Sequence changes in a minibinder against VapA

The target is virulence associated protein VapA from Gammaproteobacteria: MASMIFYLKFQVNITDGKTFDGHAGGASSPGGGALFGHVYTDDLDRLYRDTVSFEFQGTPVYLSILYFDSHSKLLGHFQSGAVSTVIGVGGGKGSWH

The starting design is an 89-residue minibinder: NVKIEGYKGDDDEEFFRMYREMYRRFKRLLDNIDDLDPHDRRVLLRNWRIVREAGKQVLKMLEEADPEPEDRAFYERFMRMLREYLREL

The two are predicted to dock like this:
């Protein structure tokens, strides 16, 4: 029987940019992985400065991460079509550095 | 790139608080979807479909789990919350 994981630690590294670290509640199968995709934003400096929380949505073939400021405004998001071991939805806190 | 790692948590109230906050925020985005630019709107609508699919898969995983006795209350609470959440989306 596979164990489930309910707490997840996310790290998103932007090439030649900053690194997002966050922790979330959610559910997934055991394990982790590295995925490649794209971060979309209309104001990268604002994304870096104002992100305080995030949400994720994943299936075996898709991962999305949404980034929010303290007023729950969407600042940007990550999108990937790669196979993932994260199946589910969740959210938590994090920031760029 | 993105790295995702599981970790051991022991604060059930923090878990449910984070999950409830995520739900309310996502619902608020859907309720105000016209405030987003076209690209973000398309992403959110796709994510709405995925949230429903992923929620059903997580619920199935919880229903099929055989948790240790000390974890059963957590699983039941999470399943109840997810069922309510999926009904509202």
């Amino acid at each position: 029987m596979a164990s489930m994981i309910f707490y997840l630690k996310f790290q998103v590294n932007i090439t030649d940019g900053k690194t997002f670290d966050g922790h979330a509640g959610g559910a997934s199968s055991p394990g982790g992985g590295a995925l490649f995709g794209h971060v979309y934003t209309d104001d990268l400096d604002r994304l870096y400065r104002d992100t305080v929380s995030f949400e994720f949505q994943g299936t075996p073939v898709y991962l999305s991460i949404l980034y929010f400021d303290s007023h729950s405004k969407l600042l940007g998001h990550f999108q990937s079509g790669a196979v993932s071991t994260v199946i589910g939805v969740g959210g938590g806190k994090g920031s760029w550095h | 790139n993105v790295k995702i790692e599981g970790y051991k948590g022991d604060d059930d109230e923090e878990f449910f608080r984070m999950y409830r906050e995520m739900y309310r925020r996502f619902k608020r985005l859907l309720d105000n979807i016209d405030d987003l630019d076209p690209h973000d709107r398309r992403v959110l609508l796709r994510n709405w479909r995925i949230v429903r699919e992923a929620g059903k898969q997580v619920l199935k995983m919880l229903e099929e789990a055989d948790p240790e006795p000390e974890d059963r209350a957590f699983y039941e609470r999470f399943m109840r919350m997810l069922r309510e959440y999926l009904r509202e989306l």

The site consists mostly of target strands and adjoining loops. The binder's N-terminal strand pairs with the backbone of target Lys9, Gln11 and Asn13. Binder helix 1 crosses a glycine-rich surface toward target Glu55 and Phe68, helix 2 runs past target Tyr62, Gln57 and Val89, and helix 3 meets target Phe6. All structures and binding outcomes here are computed, not measured. Each variant is compared with the incumbent, the best design up to that point.

Arg25→Trp, in binder helix 1, is predicted to diminish binding sharply. The arginine forms a salt bridge with target Glu55, hydrogen-bonds to target Ser53 and lies against target Phe68 and Ser72. A bulky, neutral indole probably suits this polar spot poorly, though the variant cannot be placed reliably on the target.

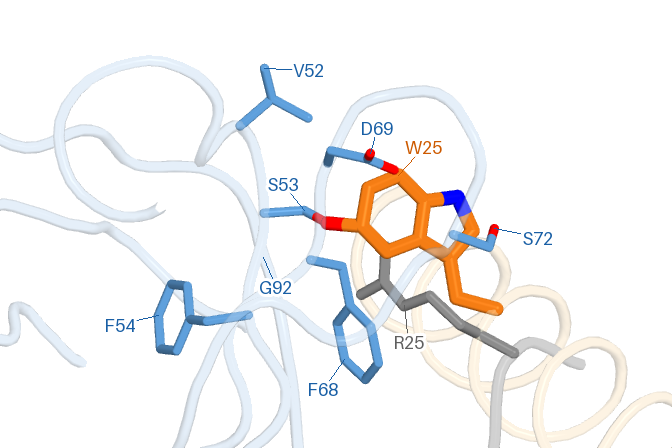
Binder Arg25→Trp near target Ser53, Phe68 and Ser72, with the old side chain gray, the new one orange and target residues blue. The close-ups each come from a single predicted structure, whose polar contacts are dashed; the text follows the consensus of the predictions, so the two can differ.

Together, Arg25→Ala, Val58→Lys and Phe78→Leu are expected to reduce affinity greatly. Alanine cannot make the arginine's polar bonds. Binder Val58 in helix 2 and Phe78 in helix 3 originally touch target Ala27, with the ring also reaching target Phe6. The new binding geometry is uncertain, and the loss cannot be assigned to one change.

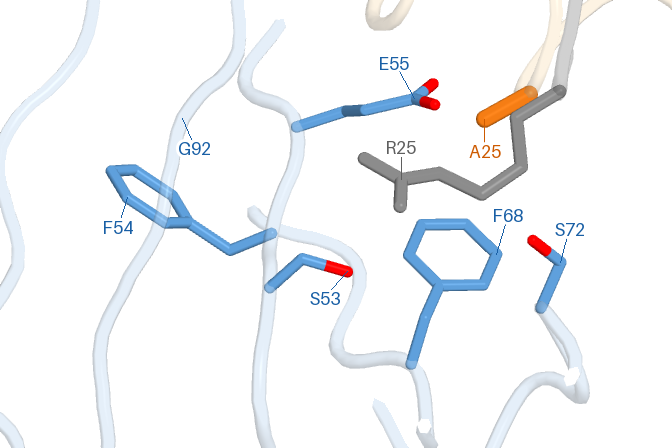
Binder Arg25→Ala, overlaid on the earlier design's pose, near target Ser53, Glu55 and Phe68.

Combining Gly6→Tyr, Tyr7→Pro and Asp66→Met leaves predicted binding about the same. At the end of the binder strand, Tyr6 turns glancing contact into packing against target Ile5 and Leu8 and hydrogen-bonds to the target Gly31 backbone. Binder Pro7, lacking an amide hydrogen, loses the backbone bond to target Tyr7, while loop residue 66 leaves target Met1. Gains and losses may cancel.

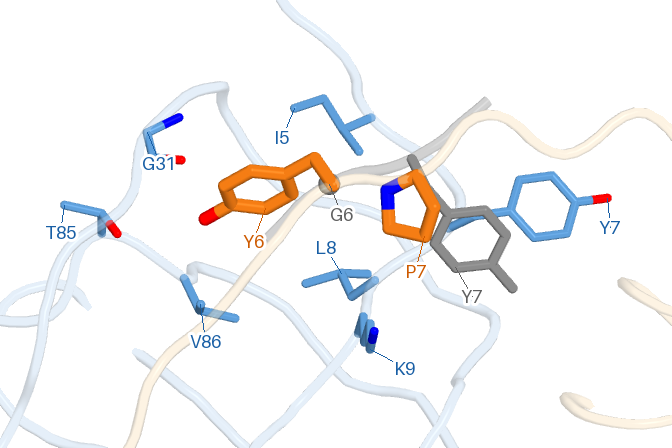
Binder Gly6→Tyr and Tyr7→Pro beside target Ile5, Tyr7, Leu8 and Gly31.

Val51→Leu, in helix 2, has little effect on expected affinity. Both aliphatic side chains rest on target Gln57 and Val89, so the extra carbon appears to add little. The starting design remains the incumbent.

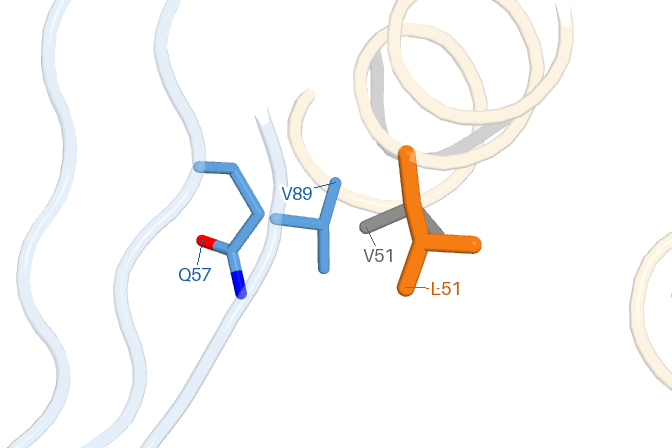
Binder Val51→Leu with target Gln57 and Val89.

Gly55→Met is predicted to boost binding and is carried forward. The glycine in helix 2 has no lasting target contact, whereas methionine grazes target Val89. Elsewhere, binder Met18 gains contact with target Gly92, and binder Arg25 loses its bond to target Ser53. These small shifts explain little; replacing a flexible glycine may also steady the helix.

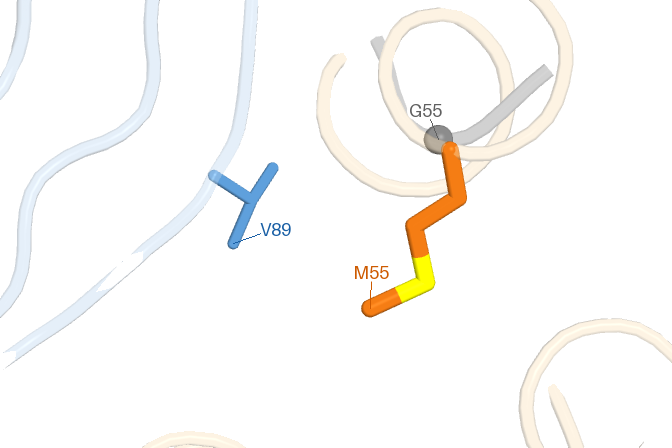
Binder Gly55→Met beside target Val89.

A variant with Gly6→Tyr, Ala54→Ser and Gln57→Ile is expected to reduce affinity. Binder Tyr6 again lies against target Ile5 and Leu8, this time without the bond to target Gly31. In binder helix 2, Ser54 keeps contact with target Gly88, and Ile57 loses the glutamine's light touch on target Ile87. The responsible change is unclear, and none is kept.

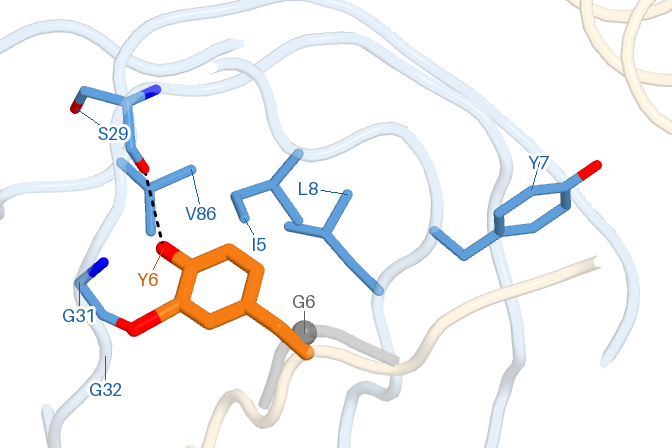
Binder Gly6→Tyr among target Ile5, Leu8, Gly31 and Gly32.

With Tyr7→Leu, predicted binding is essentially unchanged, and the incumbent stands. Leucine in this binder loop preserves the backbone bond to target Tyr7 and the packing against target Tyr7, Leu8, Lys9 and His23, suggesting that an aromatic ring is dispensable here.

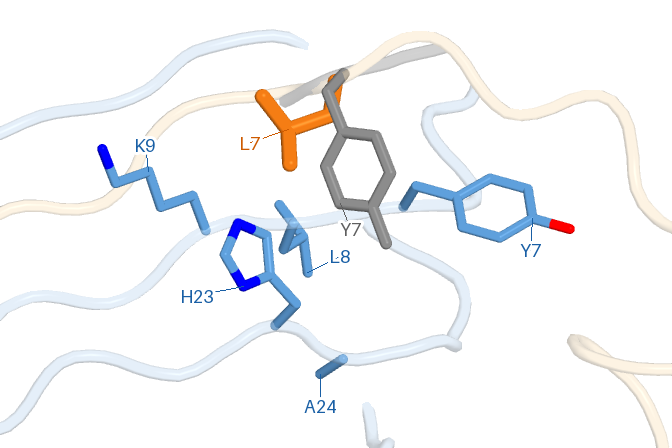
Binder Tyr7→Leu near target Tyr7, Leu8, Lys9 and His23.

Met61→Leu, in helix 2, is expected neither to enhance nor to reduce affinity appreciably and is not retained. Either hydrophobic side chain covers target Met4, apparently about equally well.

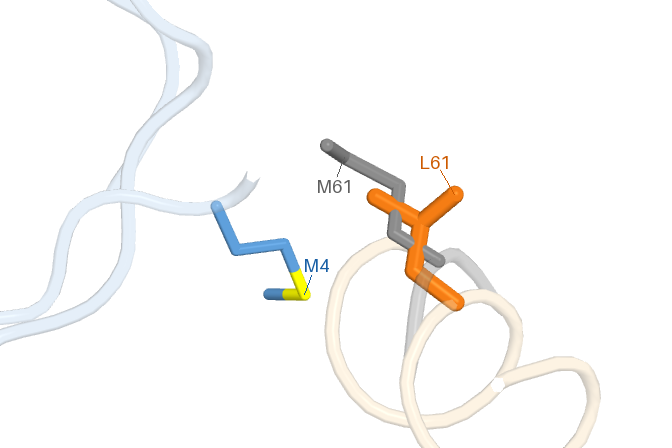
Binder Met61→Leu next to target Met4.

Gln57→Met makes little difference to predicted binding, so the binder keeps its glutamine. Methionine makes fuller contact with target Ile87, but binder Met18 leaves target Gly92 and binder Arg25 sits near the like charge of target Lys93. These shifts may offset the added packing.

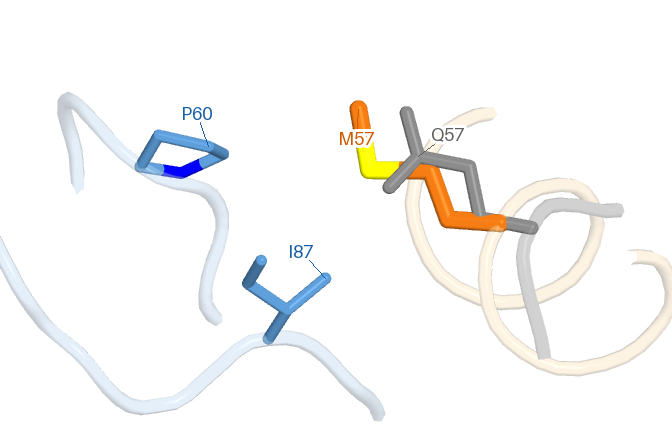
Binder Gln57→Met with target Pro60 and Ile87.

Val51→Lys is expected to enhance affinity and joins Met55 in the incumbent. Lysine preserves the packing against target Gln57 and Val89 while adding a salt bridge to target Glu55 and a hydrogen bond to target Gln57. Binder Phe26, Asn47 and Ile50 also gain packing in this patch. Since leucine makes no clear difference at this position, the benefit plausibly comes from the charged tip reaching polar partners.

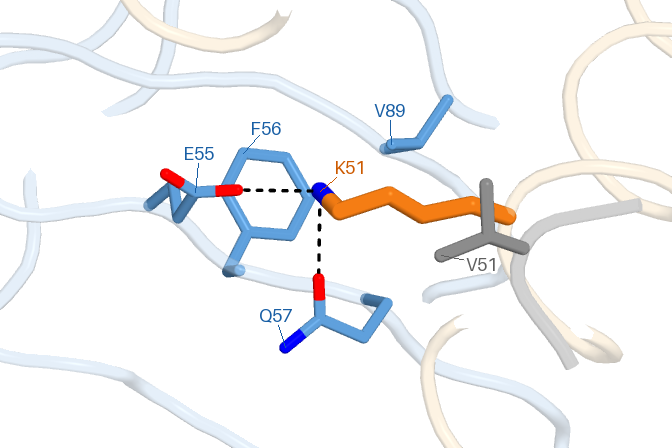
Binder Val51→Lys beside target Glu55, Gln57 and Val89.

Tyr19→Ala, in helix 1, is predicted to diminish binding and is discarded. The tyrosine covers target Gly26, Val89 and Gly90, whereas alanine makes no persistent contact, and nearby binder Met18 and Met22 lose some packing. Glycines leave the target backbone exposed, and a broad ring probably fills space above it that a methyl group cannot.

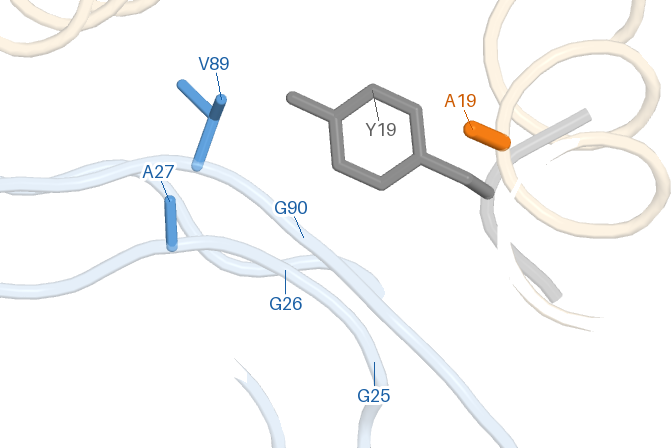
Binder Tyr19→Ala over target Gly26, Val89 and Gly90.

For Asp71→Asn, expected affinity stays level and the incumbent holds. Neither side chain at this helix 3 position engages the target consistently, which may explain why removing the charge matters little.

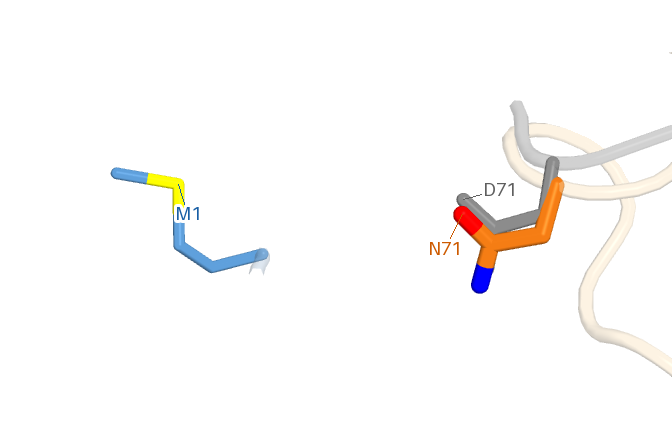
Binder Asp71→Asn, shown with target Met1.

Asn1→Thr, Ile50→Leu and Phe78→Trp are jointly predicted to diminish binding and are dropped. Binder Thr1 retains the backbone bond to target Asn13 and contact with target Phe36. Binder Leu50 keeps target Gln57 and Tyr62 but loses target Gly58 and Thr59, while binder Trp78 trades target Phe6 for Met4. The altered helix packing is a possible cause, although no change is tested alone.

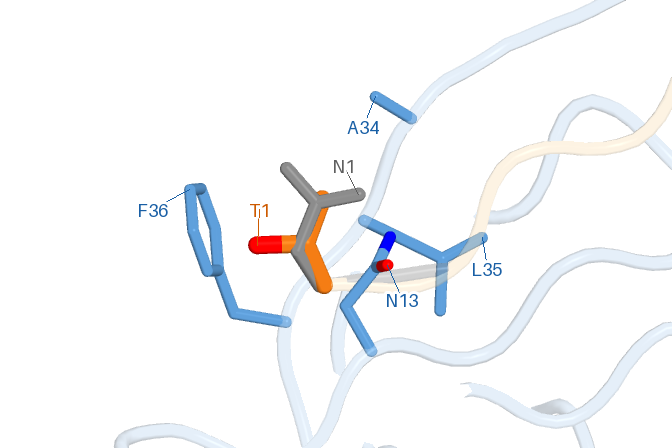
Binder Asn1→Thr near target Asn13 and Phe36.

Asn1→Gly is predicted to boost binding and enters the incumbent. Glycine at the tip of the binder strand keeps the backbone bond to target Asn13 and gives up contact with target Phe36. The contacts do not account for the gain.

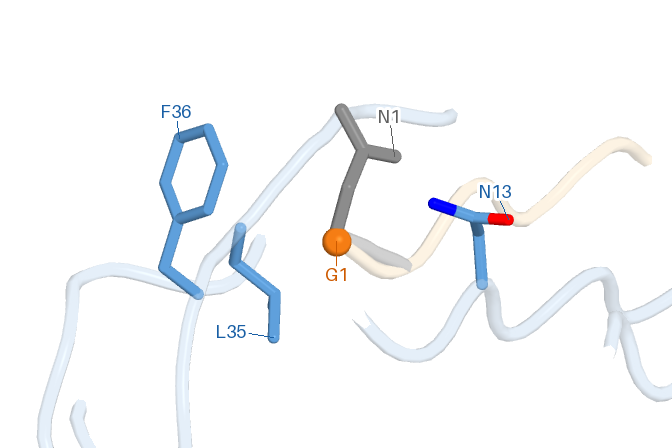
Binder Asn1→Gly near target Asn13, Leu35 and Phe36.

Ala65→Thr leaves expected affinity much as it is and is not adopted. In the loop after helix 2, alanine has no regular target partner and threonine only brushes target Met1, consistent with a peripheral position.

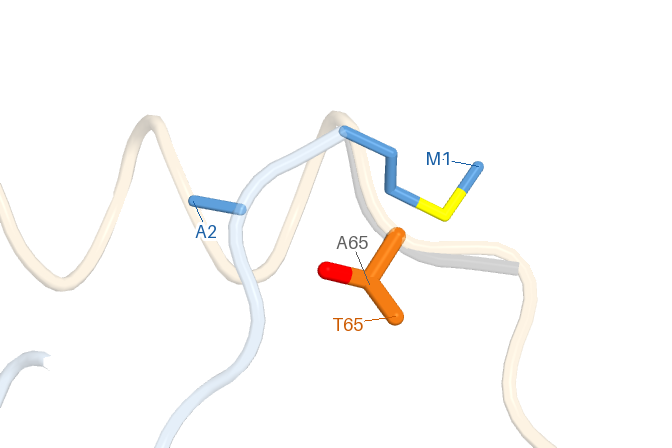
Binder Ala65→Thr with target Met1 and Ala2.

The combination of Tyr19→Phe, Lys51→Gly and Ala54→Leu is expected to enhance affinity, and all three are kept. Binder Phe19 still covers target Gly26 and Gly90 but loses contact with target Val89, including a hydrogen bond to its backbone. Binder Gly51 gives up the lysine's salt bridge and hydrogen bond, while binder Leu54 rests on target Gln57 instead of target Gly88 and Val89. The binder strand also adjusts, with Val2 taking over from Ile4 as backbone partner of target Gly33. Leucine may use room vacated by the lysine, but the individual contributions cannot be separated.

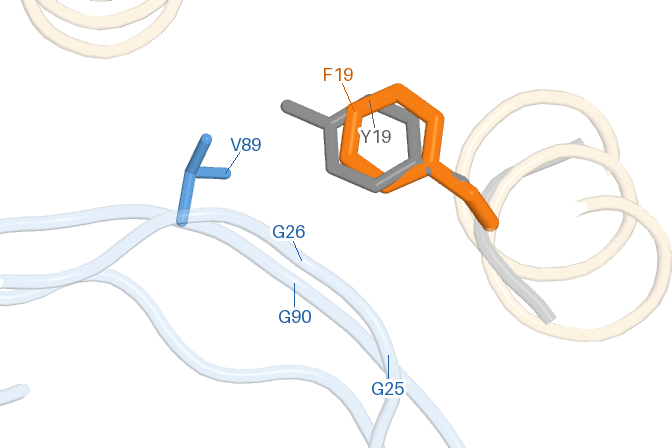
Binder Tyr19→Phe over target Gly25, Gly26, Val89 and Gly90.

The best design overall carries Asn1→Gly, Tyr19→Phe, Val51→Gly, Ala54→Leu and Gly55→Met. Its interface is modelled with confidence, and it is predicted to bind far better than the start.

Its sequence is: GVKIEGYKGDDDEEFFRMFREMYRRFKRLLDNIDDLDPHDRRVLLRNWRIGRELMKQVLKMLEEADPEPEDRAFYERFMRMLREYLREL

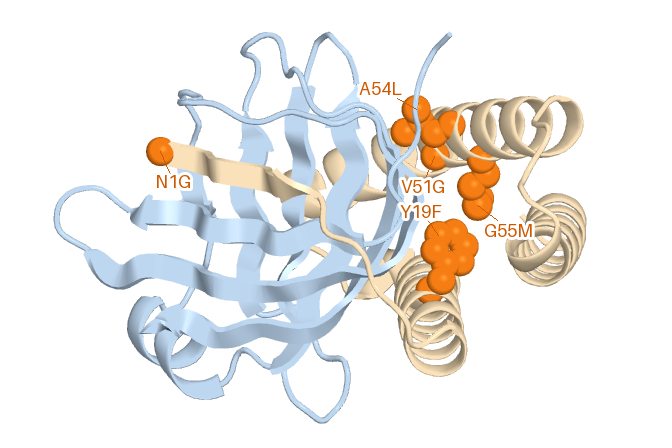
The whole final complex, with the target pale blue, the binder pale orange and side chains that differ from the start as orange spheres.

Against VapA, the predictions favor a binder strand that pairs through its backbone at positions 1, 3 and 5, with glycine at 1 and hydrophobic Val2 and Ile4 between. In helix 1 they favor aromatic rings at 15 and 19 over the target's glycines, flanked by Met18 and Met22, and arginine at 25 near target Ser53 and Ser72. Binder Asp40, Arg46 and Asn47 supply hydrogen bonds, while binder Leu62, Phe74, Tyr75 and Phe78 surround target Phe6, though none of these is varied alone.

In helix 2, the predictions favor methionine over glycine at 55 and a side chain that engages target Gln57: lysine at 51 or, better in combination with binder Phe19, leucine at 54 with glycine at 51. Leucine is tolerated at binder positions 7 and 61. The predictions argue against tryptophan at 25 and alanine at 19 and, less certainly because other changes accompany them, against alanine at 25 or replacing binder Phe78.